Target: the addiction module toxin RelE from Sphingomonadaceae.

Target sequence: MIDIQWSAPARLDLEAIDDRFSAIDLALADRIIDRIEQAGNFLCDHPSAGPKILSGAARKWRVRGAPYLLLYRVLPDRVEILRIRHDREDWDA

Starting nanobody (VHH), numbered sequentially along the chain: QVQLVESGGGLVQAGGSLRLSCAASGSVSRIAVMGWYRQAPGKQREVVATSADFLGPSYADSVKGRFTISRDNDKNTVDLQMNNLKPEDTADYYCRAFEDGGGDPSPDYWGQGTQVTVSS

Modelled complex:
């Protein structure tokens, strides 16, 4: 069984997303957070599903039902979520 | 800049229906969430319903099953169909729009408001 780890920067990203959408609608925020967590859980079952990114050994994965990408890497015993970035942000800048 | 213009408010008897409409103009391509808020006399403003491009609609518990939010991206409108209206739905209703970007999420786009009065 492969575990999931949310890095400290990814946890901060998640908090910022939660804060942003909670200011709009708490129920919307909860649904977005659920979608992000579901994507992480999917990657535990399918760790190589996301394509590798050009600038390292990390991979990216689009969150279904939210405008976010997970930046993650695959380790022998876990998937580590490195960042949660908005899909319109410039990843290579 | 985004401008929001509401219409459709008025006086209606309890059990009746109204449809509010909000038309967005200006730099609308970055708007991903639109919603309806209301403020009754002596109460704080509250969210009624929101519609996000990437997710289905969300509703306040007090309006679920009675209100329906719908969005038309071709017309840049968001409508609120209000059925089975109750006196407690009496309020000023405001349209609000949020940009979907990586920047500061400070939403500055509000409509002028439209009054809904539900008589018993």
């Amino acid at each position: 069984m492969i575990d999931i780890q949310w890095s400290a920067p990814a946890r901060l990203d998640l908090e910022a997303i939660d804060d942003r959408f909670s200011a709009i609608d708490l129920a919307l925020a909860d649904r977005i957070i659920d979608r992000i967590e579901q994507a992480g859980n999917f990657l535990c079952d399918h760790p190589s599903a996301g394509p590798k990114i050009l600038s390292g050994a990390a991979r990216k994965w689009r969150v279904r039902g939210a405008p976010y990408l997970l930046l993650y890497r695959v380790l022998p015993d876990r998937v580590e979520i490195l960042r949660i970035r908005h899909d319109r942000e410039d990843w290579d800048a | 800049q985004v401008q929001l213009v509401e219409s459709g408010g008025g006086l209606v008897q309890a059990g009746g229906s109204l449809r509010l409409s909000c038309a967005a103009s200006g730099s609308v391509s970055r708007i991903a969430v639109m919603g309806w808020y209301r403020q009754a006399p002596g109460k704080q403003r509250e969210v009624v319903a929101t519609s996000a491009d990437f997710l289905g609609p969300s509703y306040a518990d007090s309006v679920k099953g009675r209100f329906t939010i719908s969005r038309d991206n071709d017309k840049n409108t968001v409508d609120l169909q209000m059925n089975n209206l109750k006196p407690e739905d009496t309020a000023d209703y405001y349209c609000r729009a949020f940009e979907d970007g990586g920047g500061d999420p400070s939403p500055d786009y509000w409509g002028q408001g439209t009054q809904v009065t539900v008589s018993s």

All structures and binding changes described here were predicted by a computational model rather than measured.

## Mutant 1

S29->R + L55->M + S58->T increased predicted affinity. In the binder's CDR2, L55 had rested against target R31, whereas M55 also reached L28 and I32, a helical surface that plausibly suited a flexible, nonpolar side chain. T58 gave up serine's hydrogen bond to target D25 for one to R31 and a contact with A27. CDR1 position 29 only grazed target R88 before and after. The changes could not be credited separately, and all were kept in the current lead.

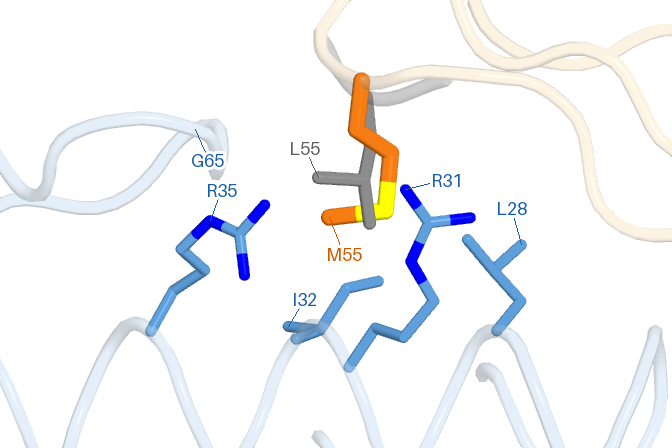
L55->M beside target L28, R31 and I32, with the old side chain gray, the new one orange and target residues blue. Dashes in these pictures mark polar contacts in a single prediction; the description keeps to bonds found in a majority of the models.

## Mutant 2

With M55->L + F98->L, predicted binding was weaker. Binder M55 had lain against target L28, R31 and I32, and F98 in CDR3 against target R20 and I24. Leucine may have covered these surfaces less fully, but the mutant could not be placed reliably, so its contacts were unknown.

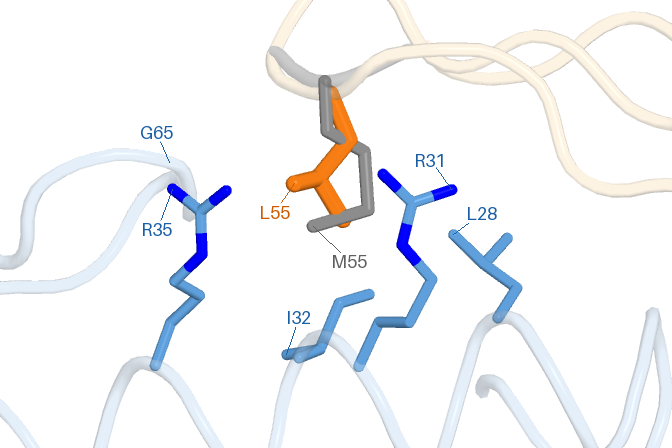
M55->L near target L28, R31 and I32.

## Mutant 3

F54->K + G56->Y + D100->P was predicted to be strongly deleterious. In the current lead, CDR2 residue F54 occupied a largely nonpolar patch formed by target F21, I32, G65, A66 and P67. The binder's G56 backbone hydrogen-bonded to target R31, and its CDR3 residue D100 to target H86. No dependable complex emerged, but a charge in that patch, added bulk at glycine and loss of the aspartate were all plausible costs.

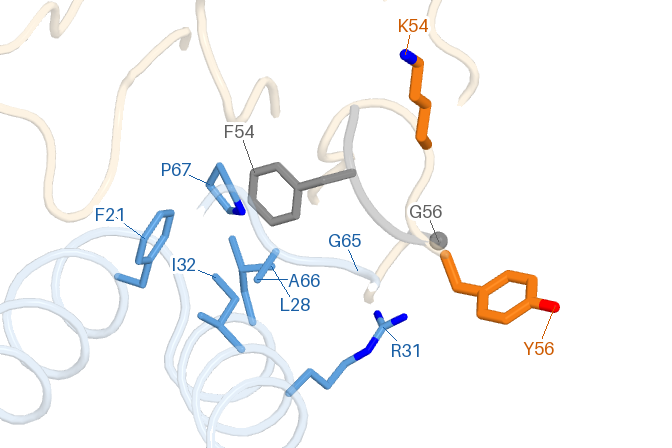
F54->K + G56->Y, overlaid on the current lead's pose, with target F21, R31, I32 and P67.

## Mutant 4

Predicted affinity decreased sharply with R30->G + M55->F + D104->G. Binder R30 in CDR1 had sat near the similarly charged target R88, and D104 in CDR3 had only brushed target R20. M55 was more closely engaged, so a rigid ring may have fitted poorly against target L28, R31 and I32. The new arrangement was too uncertain to confirm this.

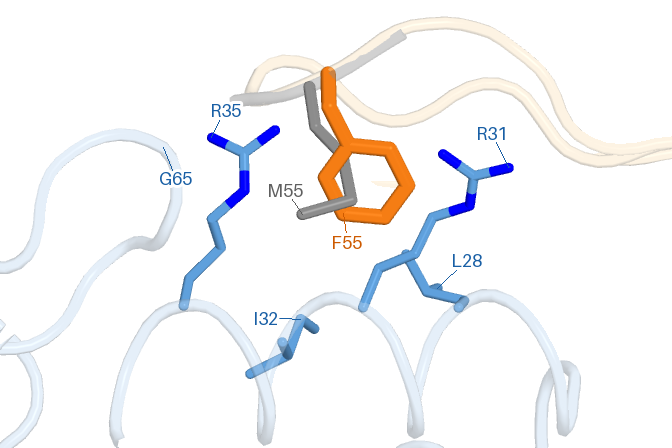
M55->F alongside target L28, R31, I32 and R35.

## Mutant 5

R30->N + T50->I weakened the modelled interaction. Asparagine removed the binder's positive charge near target R88, while isoleucine removed the CDR2 hydroxyl that had hydrogen-bonded to target D25. Depriving that carboxylate of a polar partner may have outweighed any electrostatic relief, although the mutant's position remained unresolved.

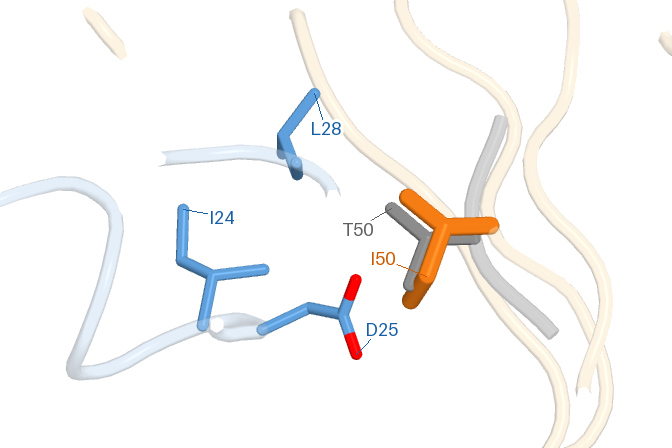
T50->I next to target I24, D25 and L28.

## Mutant 6

G56->L + F98->W lowered predicted affinity. Binder G56 had bonded to target R31 through its backbone, and F98 had leaned on target R20 and I24. Leucine restricts the backbone more than glycine does, and tryptophan needs more room than phenylalanine. Either could have disturbed the fit, which was not modelled with confidence.

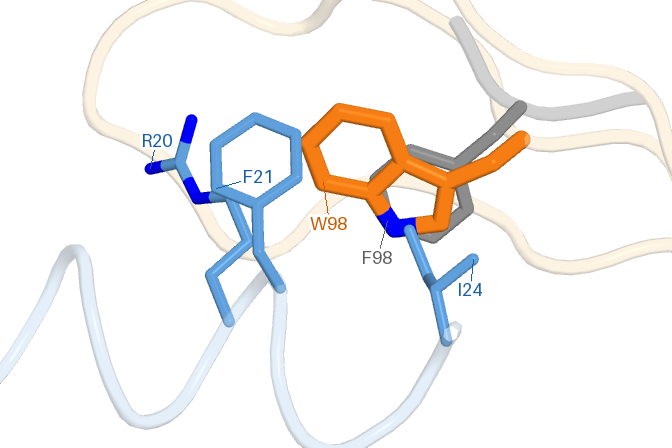
F98->W with target R20, F21 and I24.

## Mutant 7

Predicted binding was much weaker for F54->M + D104->H. Binder D104 had been marginal to target R20, whereas F54 had nestled among target F21, I32 and the G65 to P67 loop. Methionine is hydrophobic but lacks a flat ring, suggesting that shape mattered here. The new contacts were undetermined, however, and the histidine may have contributed.

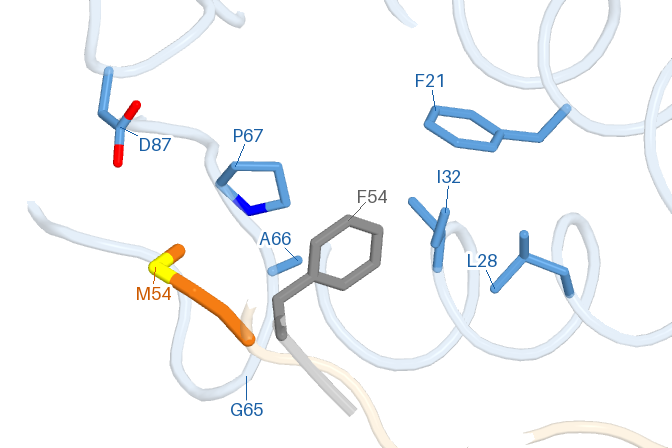
F54->M among target F21, I32, G65, A66 and P67.

## Mutant 8

M55->V + P107->L made the modelled interaction far weaker. P107 in CDR3 had made no lasting target contact, though it may have shaped the loop. Valine's short, branched side chain probably could not span target L28, R31 and I32 as methionine had. Without a trustworthy structure, both explanations stayed open.

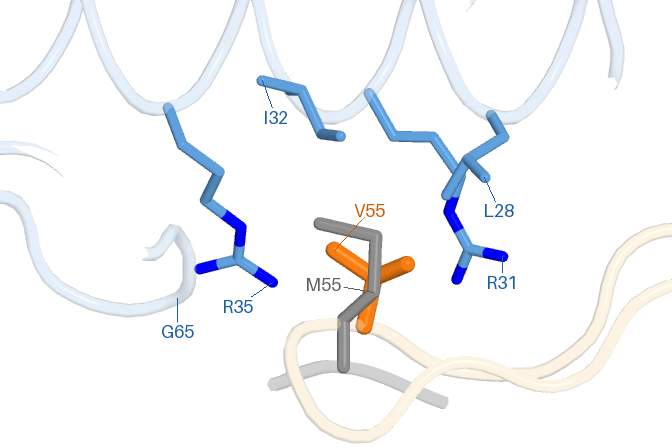
M55->V opposite target L28, R31 and I32.

## Mutant 9

G102->K + D104->I was predicted to be deleterious. Both CDR3 positions had been peripheral, with G102 skimming target H86 and E89, and D104 skimming target R20. These light contacts did not explain the loss, and the mutant's binding mode was uncertain.

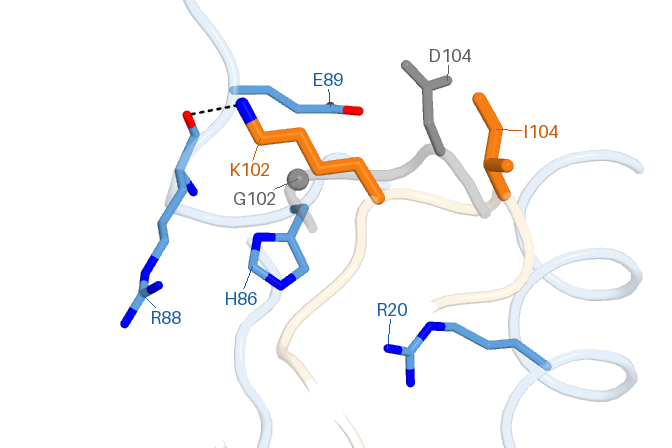
G102->K + D104->I near target R20, H86, R88 and E89.

## Mutant 10

After A52->S + G102->A, predicted affinity decreased. A52 in CDR2 had just reached target L28, so serine introduced a polar group near a nonpolar side chain. Alanine at binder position 102 may have restricted CDR3 near target H86 and E89. Neither inference could be checked, as no reliable placement was found.

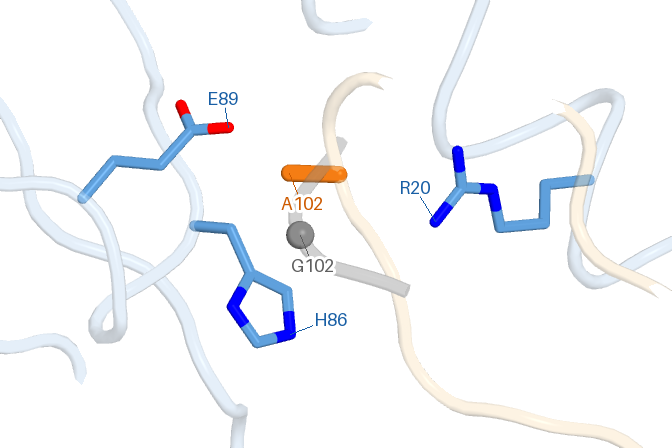
G102->A with target R20, H86 and E89.

## Mutant 11

A52->P + G101->L strengthened the modelled interaction. Binder P52 sat against target L28, which alanine had scarcely reached, while CDR3 position 101 had no persistent contact in either form. Elsewhere, binder M55 gained contact with target R35 and binder R96 hydrogen-bonded to the target A23 backbone, although binder F54 lost target G65. Proline's compact, nonpolar ring offered a plausible explanation, but its effect was not isolated. Both changes entered the current lead.

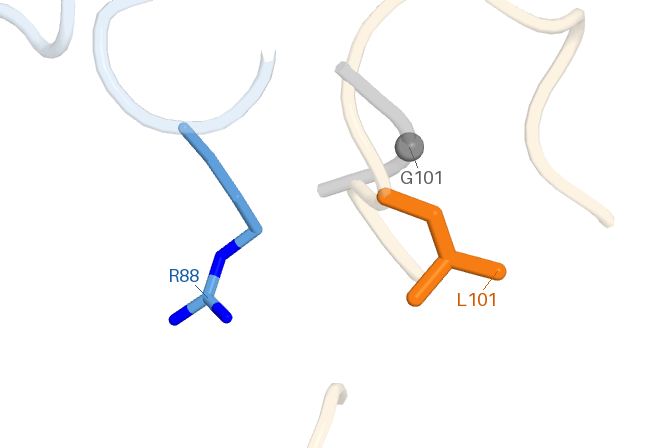
G101->L shown with target R88.

## Mutant 12

A large decrease in predicted affinity followed F54->L + F98->W. Binder F54 had contacted target F21, I32 and P67, and F98 had contacted target R20 and I24; their replacements could not be located confidently. F98->W had accompanied a smaller loss in mutant 6, hinting that the ring at 54 mattered, although the partner change and the lead differed.

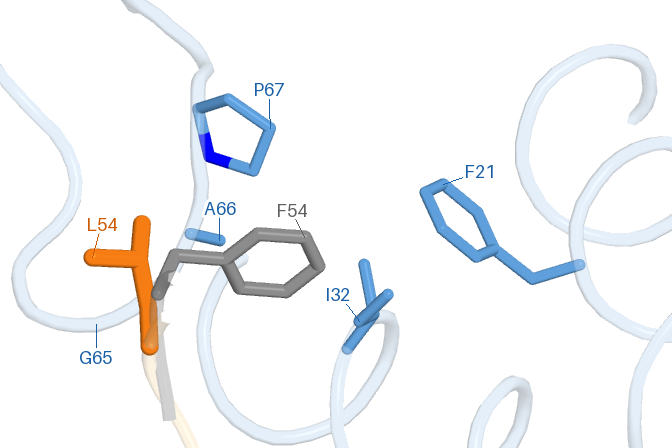
F54->L beside target F21, I32 and P67.

## Mutant 13

P52->I + D104->P left predicted binding much weaker. Binder I52 kept the contact with target L28 and extended to F21, while P104 lost aspartate's slight contact with target R20. Meanwhile, binder F54 parted from target F21, and binder F98 from target R20. Isoleucine may have crowded F54, or proline may have bent CDR3. A contact gained at one position thus came with losses at established ones.

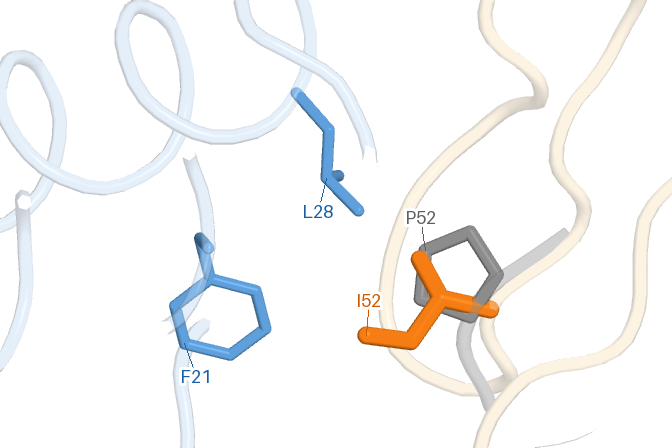
P52->I with target F21 and L28.

## Mutant 14

R30->G + D104->G was predicted to be neutral. Binder G30 shed both the like-charge pairing and the contact with target R88, and the G104 backbone hydrogen-bonded to target R20. These effects may have been small or offsetting, and the current lead was retained. The result also pointed to M55->F as the likely cause of the loss in mutant 4, albeit on an earlier lead.

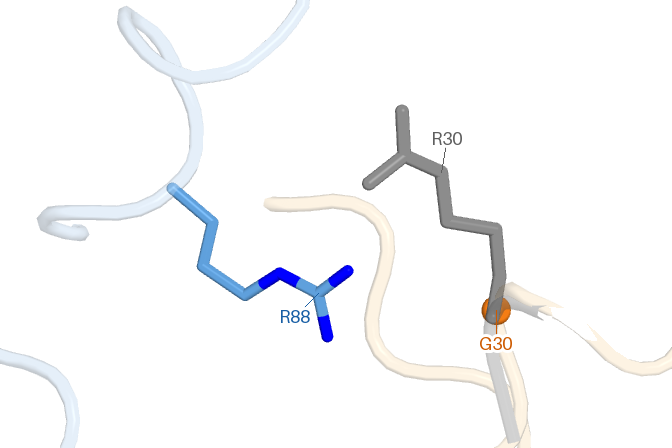
R30->G near target R88.

## Mutant 15

Predicted binding was stronger with D104->G + P107->Y. Neither new CDR3 residue held a steady target contact, and the G104 hydrogen bond of mutant 14 did not recur. Binder R96, however, now rested on target I24. The gain may have come from a shift of the loop, since direct contacts at the changed positions did not explain it. Both changes were carried forward.

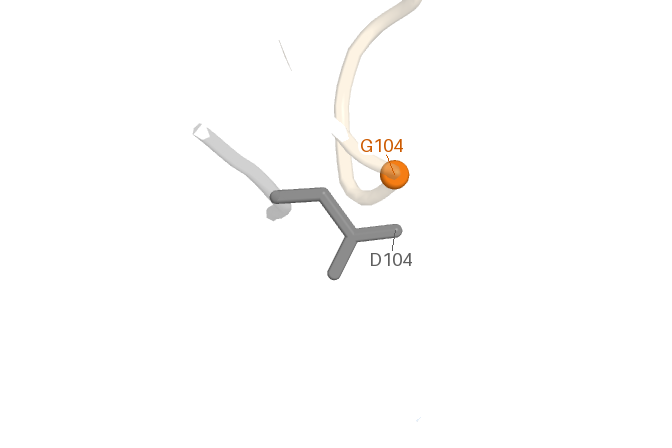
D104->G, with no target residue near enough to be drawn.

## Mutant 16

R30->D + P105->I was predicted to be beneficial. Binder D30 stayed against target R88 and turned a like-charge pairing into a salt bridge, while CDR3 position 105 remained without a stable contact. Binder F54 additionally reached target A66, and hydrogen bonds formed from binder D100 to target H86 and from the binder G103 backbone to target E89. Mutants that merely neutralized position 30 had not improved, suggesting that attraction mattered, though each carried other changes and I105 may have helped here. This mutant became the current lead.

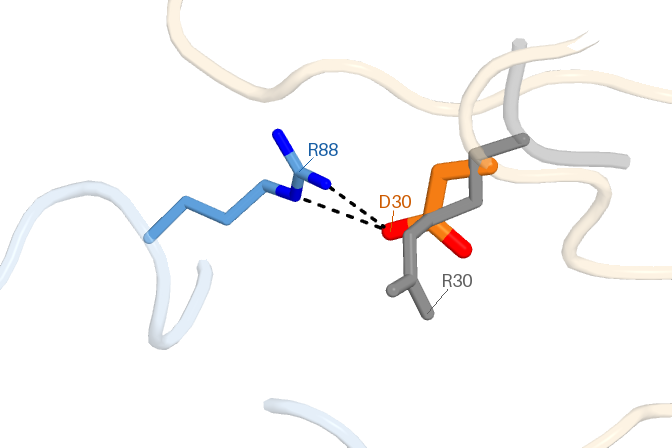
R30->D beside target R88.

## Mutant 17

The modelled interaction became far weaker with F54->H + P57->K. Binder F54 had fitted against target F21, I32, A66 and P67, and the P57 backbone had hydrogen-bonded to target R31. Histidine's smaller, more polar ring may have suited the patch poorly, and losing proline may have loosened CDR2. The mutant's geometry was too uncertain to distinguish these possibilities.

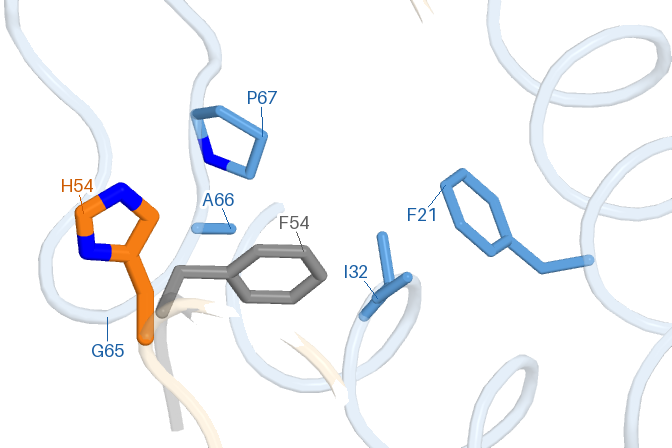
F54->H among target F21, I32, A66 and P67.

## Mutant 18

D100->Q + G104->L decreased predicted affinity. Binder Q100 lost aspartate's hydrogen bond to target H86 and only grazed H86 and R88, while L104 made glancing contact with target R20 and E89. Binder D30 no longer lay against target R88, nor binder R96 against target I24, and the G103 backbone bond to target E89 disappeared. A short acid probably suited the histidine and arginine better, though leucine may also have shifted the loop.

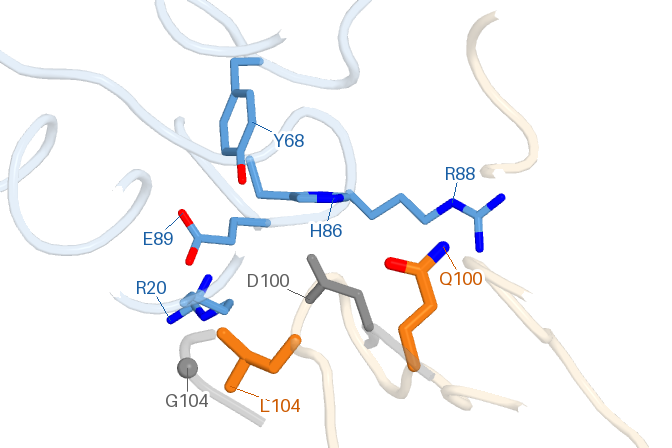
D100->Q + G104->L with target R20, H86, R88 and E89.

## Final design and target preferences

The best design was mutant 16: QVQLVESGGGLVQAGGSLRLSCAASGSVRDIAVMGWYRQAPGKQREVVATSPDFMGPTYADSVKGRFTISRDNDKNTVDLQMNNLKPEDTADYYCRAFEDLGGGISYDYWGQGTQVTVSS

It carried S29->R + R30->D + A52->P + L55->M + S58->T + G101->L + D104->G + P105->I + P107->Y. Its predicted binding was far stronger than that of the starting nanobody, and its interface was modelled with moderate confidence.

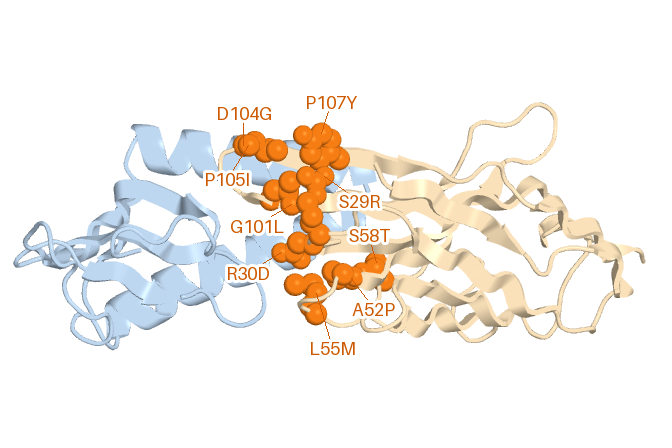
The final complex, with the target pale blue, the binder pale orange and side chains that differ from the start as orange spheres.

The predictions favored a binder that covered the target's nonpolar helical surface with closely fitting side chains. These were phenylalanine at 54 against target F21, I32, A66 and P67, flexible methionine at 55 across target L28, R31, I32 and R35, compact proline at 52 on target L28, and phenylalanine at 98 against target R20, F21 and I24. Binder V33 and V47 added contacts but were never varied.

Around this core, the favored design supplied polar partners. Aspartates at 30 and 100 met target R88 and H86, respectively, and threonine at 50 bonded to target D25. Binder T58 and the G56 and P57 backbone engaged target R31, binder Y37 and R96 bonded to the target backbone, and the binder G103 backbone reached target E89.

Because changes came in groups, preferences at single positions remained inferences. The predictions argued against replacing F54, M55 or F98, even with other hydrophobic residues, and against removing the hydroxyl at 50 or the acid at 100. They also disfavored mutants with a bulkier residue at 52, a lysine at 57 or a side chain in place of glycine at 56 or 102.